# Mutating a nanobody against ribosomal protein bS16

The target was the bacterial small ribosomal subunit protein bS16: MAVRIRLARIGGKKQPSYRIIVTDSENINLSNHLEQIGFYNPRAEKDNIKIDLAKYDNWIKKGAKPTETVATLIKALRRANPPA

The starting binder was a nanobody (VHH): QVQLVESGGGLVQAGDSLRLACAASGIDFKLYDMGWFRQAPGKEREYIARIDGIVGATYYADSVKGRYTISRDNAKNTAYLQMNSLKPEDTANYYCAAGRVLIGSFSEPNIAYWGQGTQVTVSS

The predicted pose of the binder on its target:
């Protein structure tokens, strides 16, 4: 069982938006994700991203593997919002 | 130090195509949205295109939609602007711009780095 954290596109070609979801990569039915932990809307001027970083970290700790795109997004988010 | 270096500008005829390139150094390229602005003589600088750093989504101003295509090659730290069906009114100095992903709007106050500009002149 390989748990992945990936973007799932829900918008159309002109207005793409994405959920950030945790999935079991061995599950042939991709509509059955384990959890949604956030969203990313690249067209929005404000509030274009929301990620529950506590849930993300917990899934990583349990062995989930992010896609390269998700890893980049997390890196960018943490750089923009460094811990206090 | 950060550098954005544009190339590919020049003098062409109406109806021709040009491809601009913007080579970036000194930044972690995938953490930046890349875009192009242009400034015609006597006019304000105009936003024309952007490509998102995270998912590669593209955006175009209405003035160039359907004629211009923005792309990026993260392995080469380079953004491109393909300009087709050029018109004399496309004559301008074209500037590459880099803004941090997740900063909000891709607007001049939010741009972190600018190139020096490359001139595109379209004659009739």
């Amino acid at each position: 069982m390989a748990v992945r954290i990936r973007l799932a596109r829900i918008g159309g070609k002109k207005q793409p938006s994405y959920r950030i979801i945790v999935t079991d990569s061995e599950n042939i039915n991709l509509s059955n994700h384990l959890e949604q932990i956030g969203f990313y809307n690249p067209r929005a001027e404000k509030d274009n991203i929301k990620i529950d970083l506590a849930k993300y970290d917990n899934w990583i700790k349990k062995g989930a593997k992010p896609t390269e795109t998700v890893a980049t997004l997390i890196k960018a988010l943490r750089r923009a919002n460094p811990p206090a | 130090q950060v550098q954005l270096v544009e190339s590919g500008g020049g003098l062409v005829q109406a109806g021709d195509s040009l491809r601009l390139a913007c080579a970036a150094s000194g930044i972690d390229f995938k953490l930046y949205d890349m875009g192009w602005f242009r400034q015609a003589p006597g006019k304000e600088r105009e936003y024309i295109a952007r490509i998102d750093g995270i998912v590669g989504a593209t955006y175009y101003a209405d003035s160039v939609k359907g004629r211009y295509t923005i792309s990026r090659d993260n392995a080469k730290n380079t953004a491109y602007l393909q300009m087709n069906s050029l018109k004399p009114e496309d004559t301008a100095n074209y500037y590459c711009a880099a803004g941090r992903v997740l900063i909000g709007s891709f607007s001049e106050p939010n741009i972190a780095y600018w190139g020096q500009g490359t001139q595109v002149t379209v004659s009739s």

The site on the target combined a helical face spanning E68 to R79, strand residues such as Y18, Y40 and I49, and loop residues including P16, P42 and R43. All structures and binding effects here came from computation, not experiment.

Each mutant was built on and compared with the best design so far, called the reference. Nanobody residues are numbered sequentially along the chain, not by an antibody scheme.

## 1. D28A

Binder D28, in CDR1, formed a salt bridge with target K75. Replacing it with alanine was computed to be unfavorable, and the starting design remained the reference. The mutant could not be placed reliably on the target, probably because a methyl group offers the lysine no charged partner.

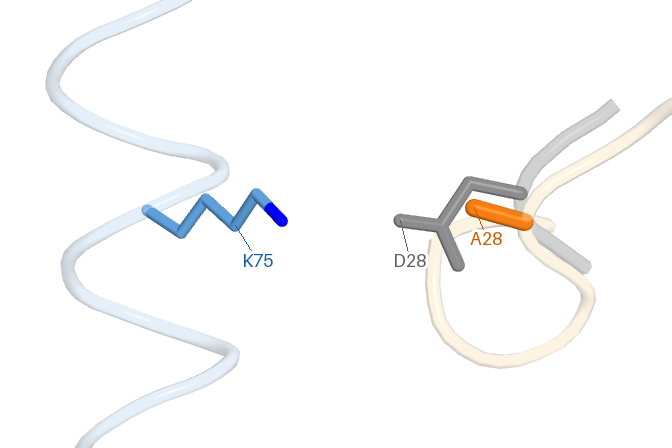
D28A beside target K75, with the old side chain in gray, the new one in orange and target residues in blue. In every panel, a dashed line is a polar contact in that particular model; the text counts only contacts that most of the models share.

## 2. V101A and G104H

In CDR3, V101 grazed target A76 and G104 grazed target E45. The double mutant came out ahead in the prediction and became the reference.

A101 still brushed A76, while H104 lay against target E45 and N48. The backbone of binder T58 gained a hydrogen bond to target R43, whereas binder R50 lost its bond to target P42 and binder S105 left E45. The loops may have resettled, but this mutant alone could not show which mutation helped.

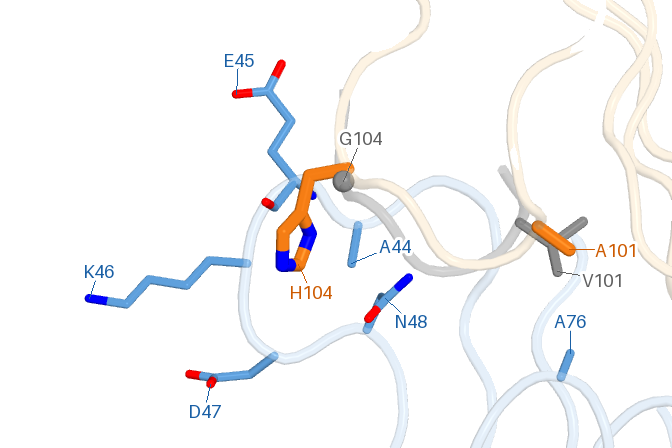
V101A and G104H with target A76 and the stretch from A44 to N48.

## 3. L31Y, Y32W and R100Q

In CDR1, L31 rested on target K75, A76 and R79, and Y32 skimmed R79. R100, in CDR3, held its positive charge close to that same arginine. This mutant ranked far worse, with no dependable binding geometry. Larger rings may have crowded the helix, outweighing any relief of charge repulsion, though the mutations were not tested separately.

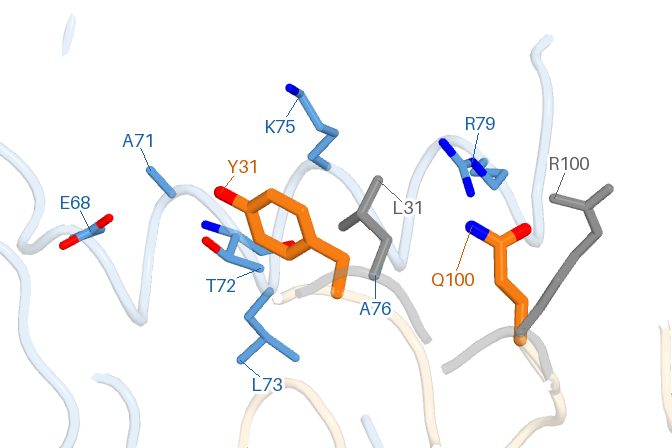
L31Y and R100Q, overlaid on the earlier design's pose, near target K75, A76 and R79.

## 4. L102F

L102, in CDR3, sat in a largely hydrophobic pocket formed by target Y40, I49, L73, A76 and L77. With phenylalanine there, the nanobody was predicted to bind much more weakly, and its position became uncertain. The ring is hydrophobic too, so its greater size and flat shape were the likely problem.

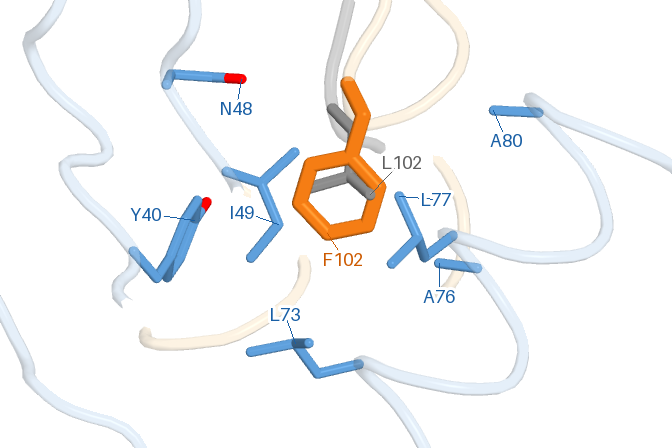
L102F among target Y40, I49, L73, A76 and L77.

## 5. D52E, V55G and Y59S

In CDR2, D52 hydrogen-bonded to target Y40, and V55 touched target Y18, Y40 and P42. Y59 bonded to the backbone of P42 and leaned on target R43. The combination fell far behind in the prediction and gave no trustworthy complex. Lengthening one side chain while trimming the others plausibly disrupted the fit of the whole loop.

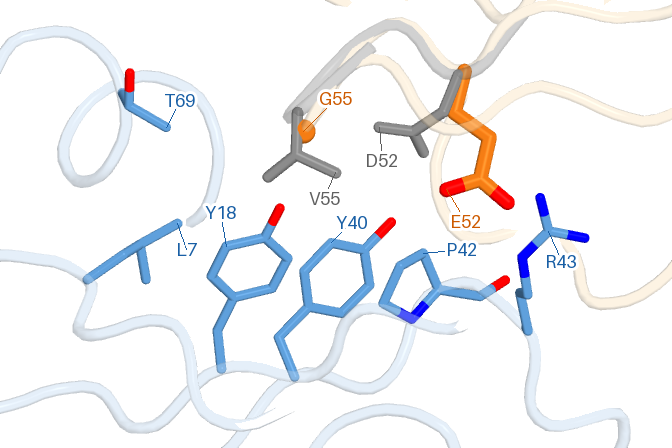
D52E and V55G, superimposed on the earlier design's pose, near target Y18, Y40 and P42.

## 6. D52L, I54V and L102Y

Binder D52 bonded to target Y40, I54 in CDR2 contacted target Y40, T72 and L73, and L102 filled the pocket. Together the mutations were computed to be strongly unfavorable, leaving the binding mode unresolved. Tyrosine may have fitted as poorly as phenylalanine, but leucine at 52 also could not supply the hydrogen bond, and valine shortened position 54.

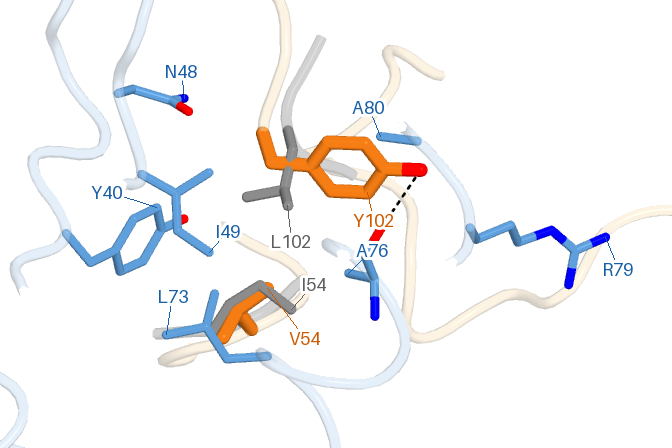
I54V and L102Y near target Y40, I49, L73 and A76.

## 7. H104G

This mutation restored glycine where H104 lay against target E45 and N48. The mutant ranked about the same, so the reference kept histidine. G104 made no lasting contact, while binder I103 now reached target A80. Since this design differed from the start only by V101A, the smaller residue at 101 probably explained the gain in mutant 2.

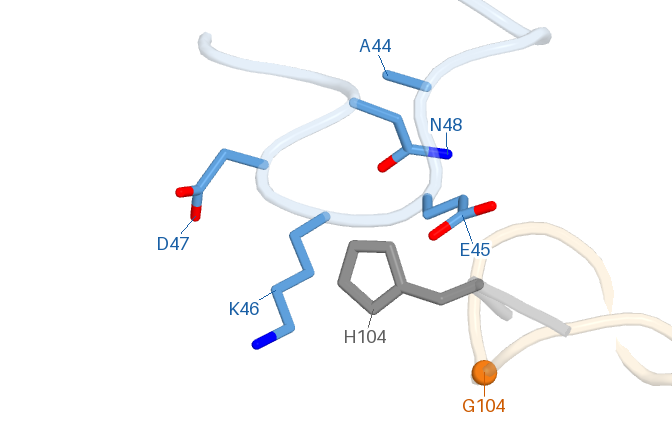
H104G beside target residues A44 to N48.

## 8. I54V

Binder I54, which touched target Y40, T72 and L73, was now changed alone. Valine came out behind in the prediction. It kept only the contact with L73, suggesting that isoleucine's extra carbon was needed to span the gap between strand and helix.

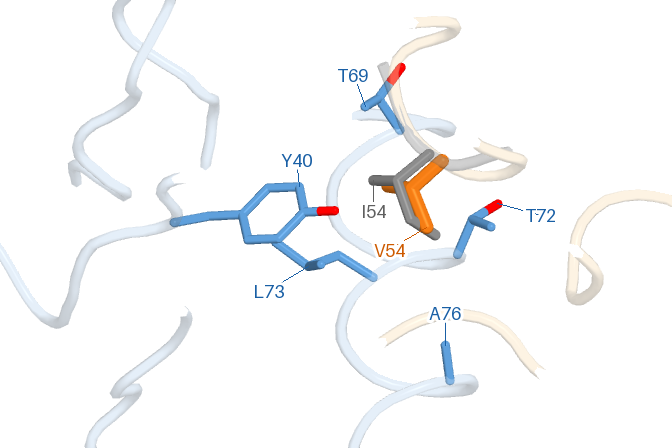
I54V with target Y40, T72 and L73.

## 9. L102N

Asparagine replaced the binder leucine enclosed by target Y40, I49, L73, A76 and L77. Predicted binding was much weaker, and no convincing arrangement emerged. Asparagine is close to leucine in size, but burying a polar amide among nonpolar side chains was probably costly. Alongside L102F, this suggested that both shape and hydrophobicity mattered.

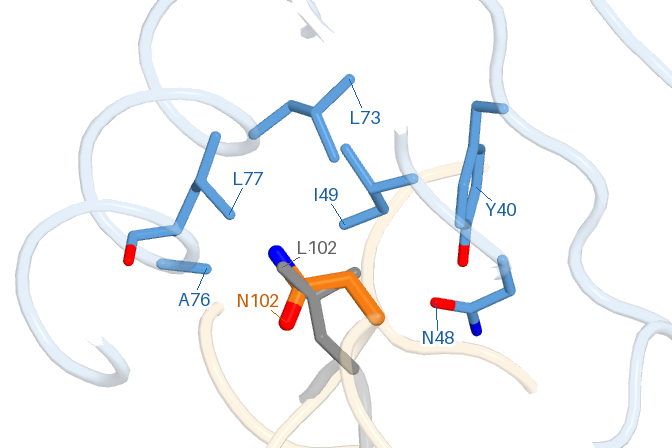
L102N surrounded by target Y40, I49, L73, A76 and L77.

## 10. D52S

Serine took the place of binder D52, the hydrogen-bond partner of target Y40. The prediction was essentially unchanged, and the reference stood. S52 only brushed Y40. Either the bond was worth little, or its loss was offset by removing a charge from the interface.

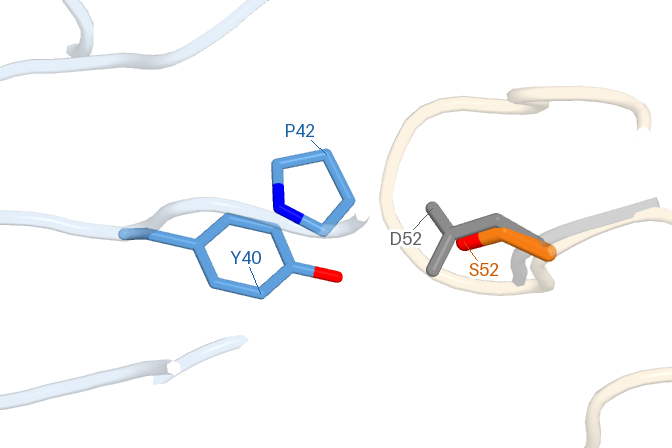
D52S near target Y40 and P42.

## 11. D52N

The same aspartate, bonded to target Y40, was changed to its amide counterpart. This mutant was predicted to bind more tightly and became the reference.

N52 kept the hydrogen bond. A neutral group is easier to withdraw from water than a carboxylate, which would fit both single mutants: serine shed the charge and the bond, while asparagine shed only the charge.

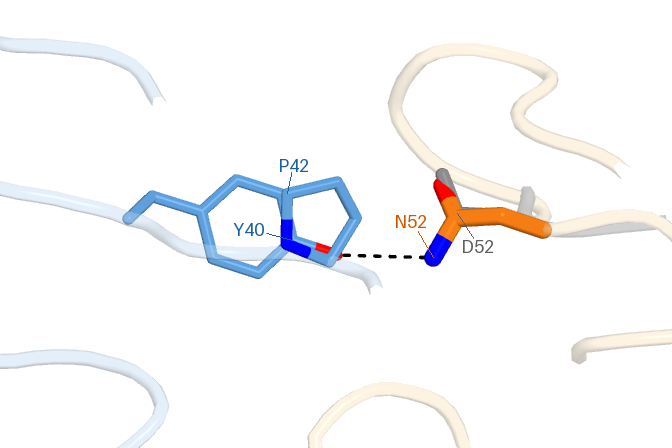
D52N next to target Y40 and P42.

## 12. A57I

A57, in CDR2, rested against target P42. Isoleucine ranked better and was carried forward. It kept that contact and also reached target P16. Proline rings offer nonpolar surface, and the longer side chain probably covered more of it.

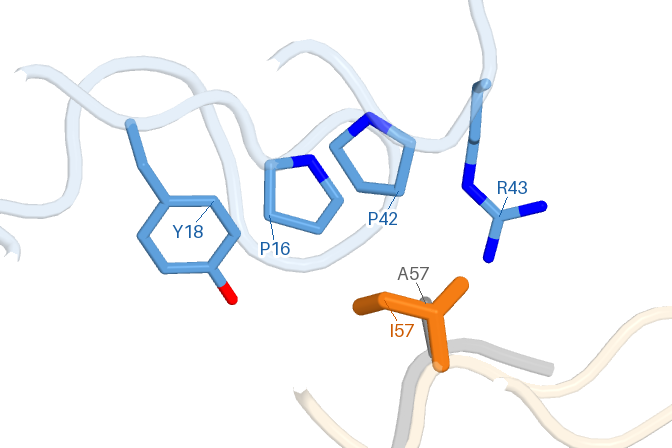
A57I with target P16, Y18, P42 and R43.

## 13. N52M and V55W

Binder N52 bonded to target Y40, and V55 nestled against target Y18, Y40 and P42. The pair came out far behind in the prediction, with no reliable placement. Methionine lacks the amide that made the bond, and tryptophan may have been too bulky for valine's space. Either could have been responsible.

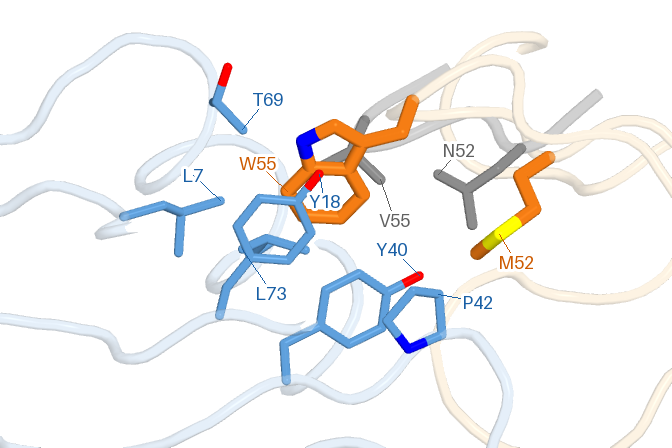
N52M and V55W near target Y18, Y40 and P42.

## 14. D28N and Y59G

In this reference, binder D28 formed salt bridges with target K75 and R79, while Y59 bonded to the backbone of target P42 and lay on R43. The mutant ranked far worse, and its orientation was left in doubt. Unlike position 52, position 28 had positive partners, so neutralizing it may have hurt, as may deleting the tyrosine side chain.

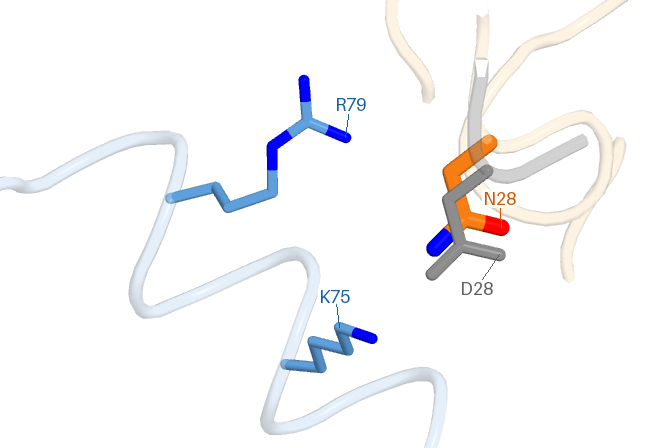
D28N facing target K75 and R79.

## 15. I57D and L102H

Binder I57 covered target P16 and P42. L102 touched target Y40, I49, A76 and L77, and its backbone bonded to target N48. These mutations were computed to be highly unfavorable and yielded no credible pose. Both put polar groups against nonpolar surfaces, a likely cost that could not be divided between them.

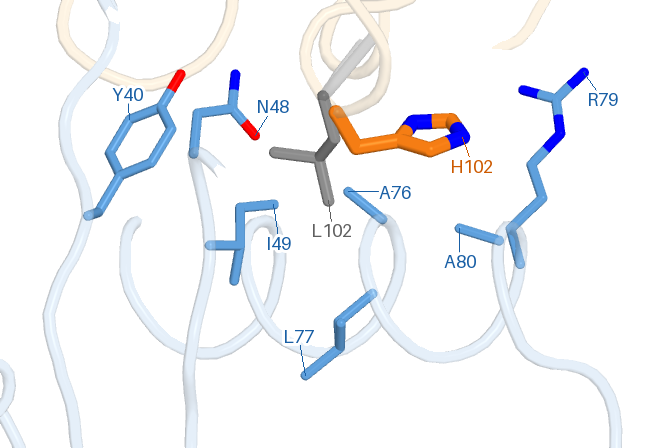
L102H near target Y40, N48, I49, A76 and L77.

## 16. A101W

Binder A101 had no persistent contact with the target in this reference. Tryptophan there was predicted to bind far more weakly, and the complex could not be modelled with confidence. Contacts alone did not explain this. Given the apparent benefit of V101A, there may have been little room beside the pocket-filling L102.

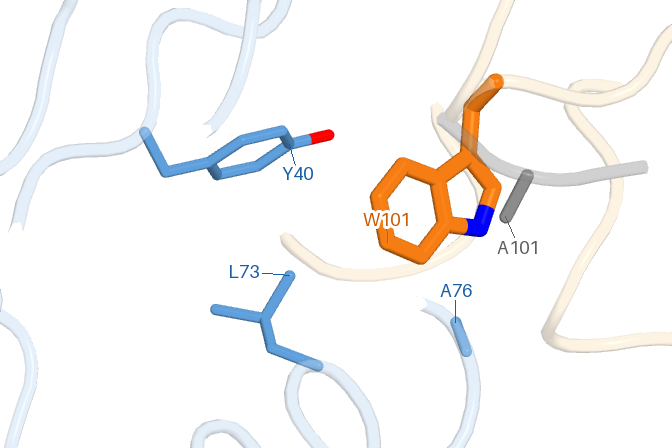
A101W with target Y40, L73 and A76.

## 17. K30R, I103T and S107T

K30, in CDR1, lay on target T72, close to the like charge of target K75. I103 and S107, in CDR3, made no steady contact. The triple mutant came out ahead in the prediction and became the reference.

R30 hydrogen-bonded to target T69, while neither threonine engaged the target consistently. Binder L31 traded its packing against target R79 for a backbone hydrogen bond, and binder R100 now lay against R79. Moving a positive charge away from K75 may have helped, but no mutant isolated K30R.

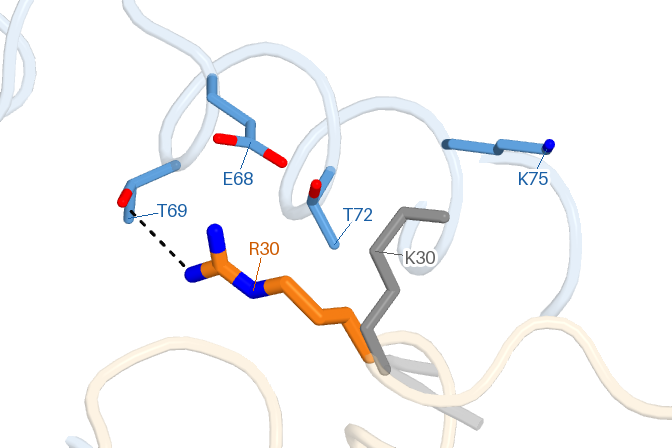
K30R near target E68, T69, T72 and K75.

## The final design

Mutant 17 was the best overall, carrying K30R, D52N, A57I, V101A, I103T, G104H and S107T. It ranked far better than the start, with a confidently predicted interface.

Its sequence was: QVQLVESGGGLVQAGDSLRLACAASGIDFRLYDMGWFRQAPGKEREYIARINGIVGITYYADSVKGRYTISRDNAKNTAYLQMNSLKPEDTANYYCAAGRALTHSFTEPNIAYWGQGTQVTVSS

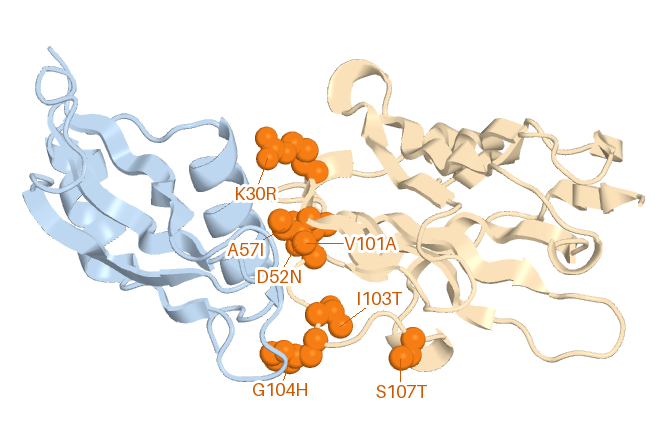
The final complex, with the target in pale blue, the binder in pale orange and side chains that differ from the start as orange spheres.

## What the target wants

The predictions favored closely fitted aliphatic side chains at the center of the interface: leucine at binder position 102 in the pocket between target Y40, I49 and the helix, isoleucine at 54 against target Y40, T72 and L73, and isoleucine at 57 over target P16 and P42. Binder L31, V55 and Y59 also carried contacts, although they were only changed in combinations.

Among polar positions, the predictions favored aspartate at 28 opposite target K75 and a neutral hydrogen-bond partner at 52 for target Y40. Arginine at 30, reaching target T69, belonged to a favorable set of mutations. Position 101 did best small, while histidine and glycine served about equally at 104.

The changes computed to be worth avoiding were aromatic or polar residues at 102, bulk at 101, a shorter side chain at 54 and loss of the salt bridge at 28.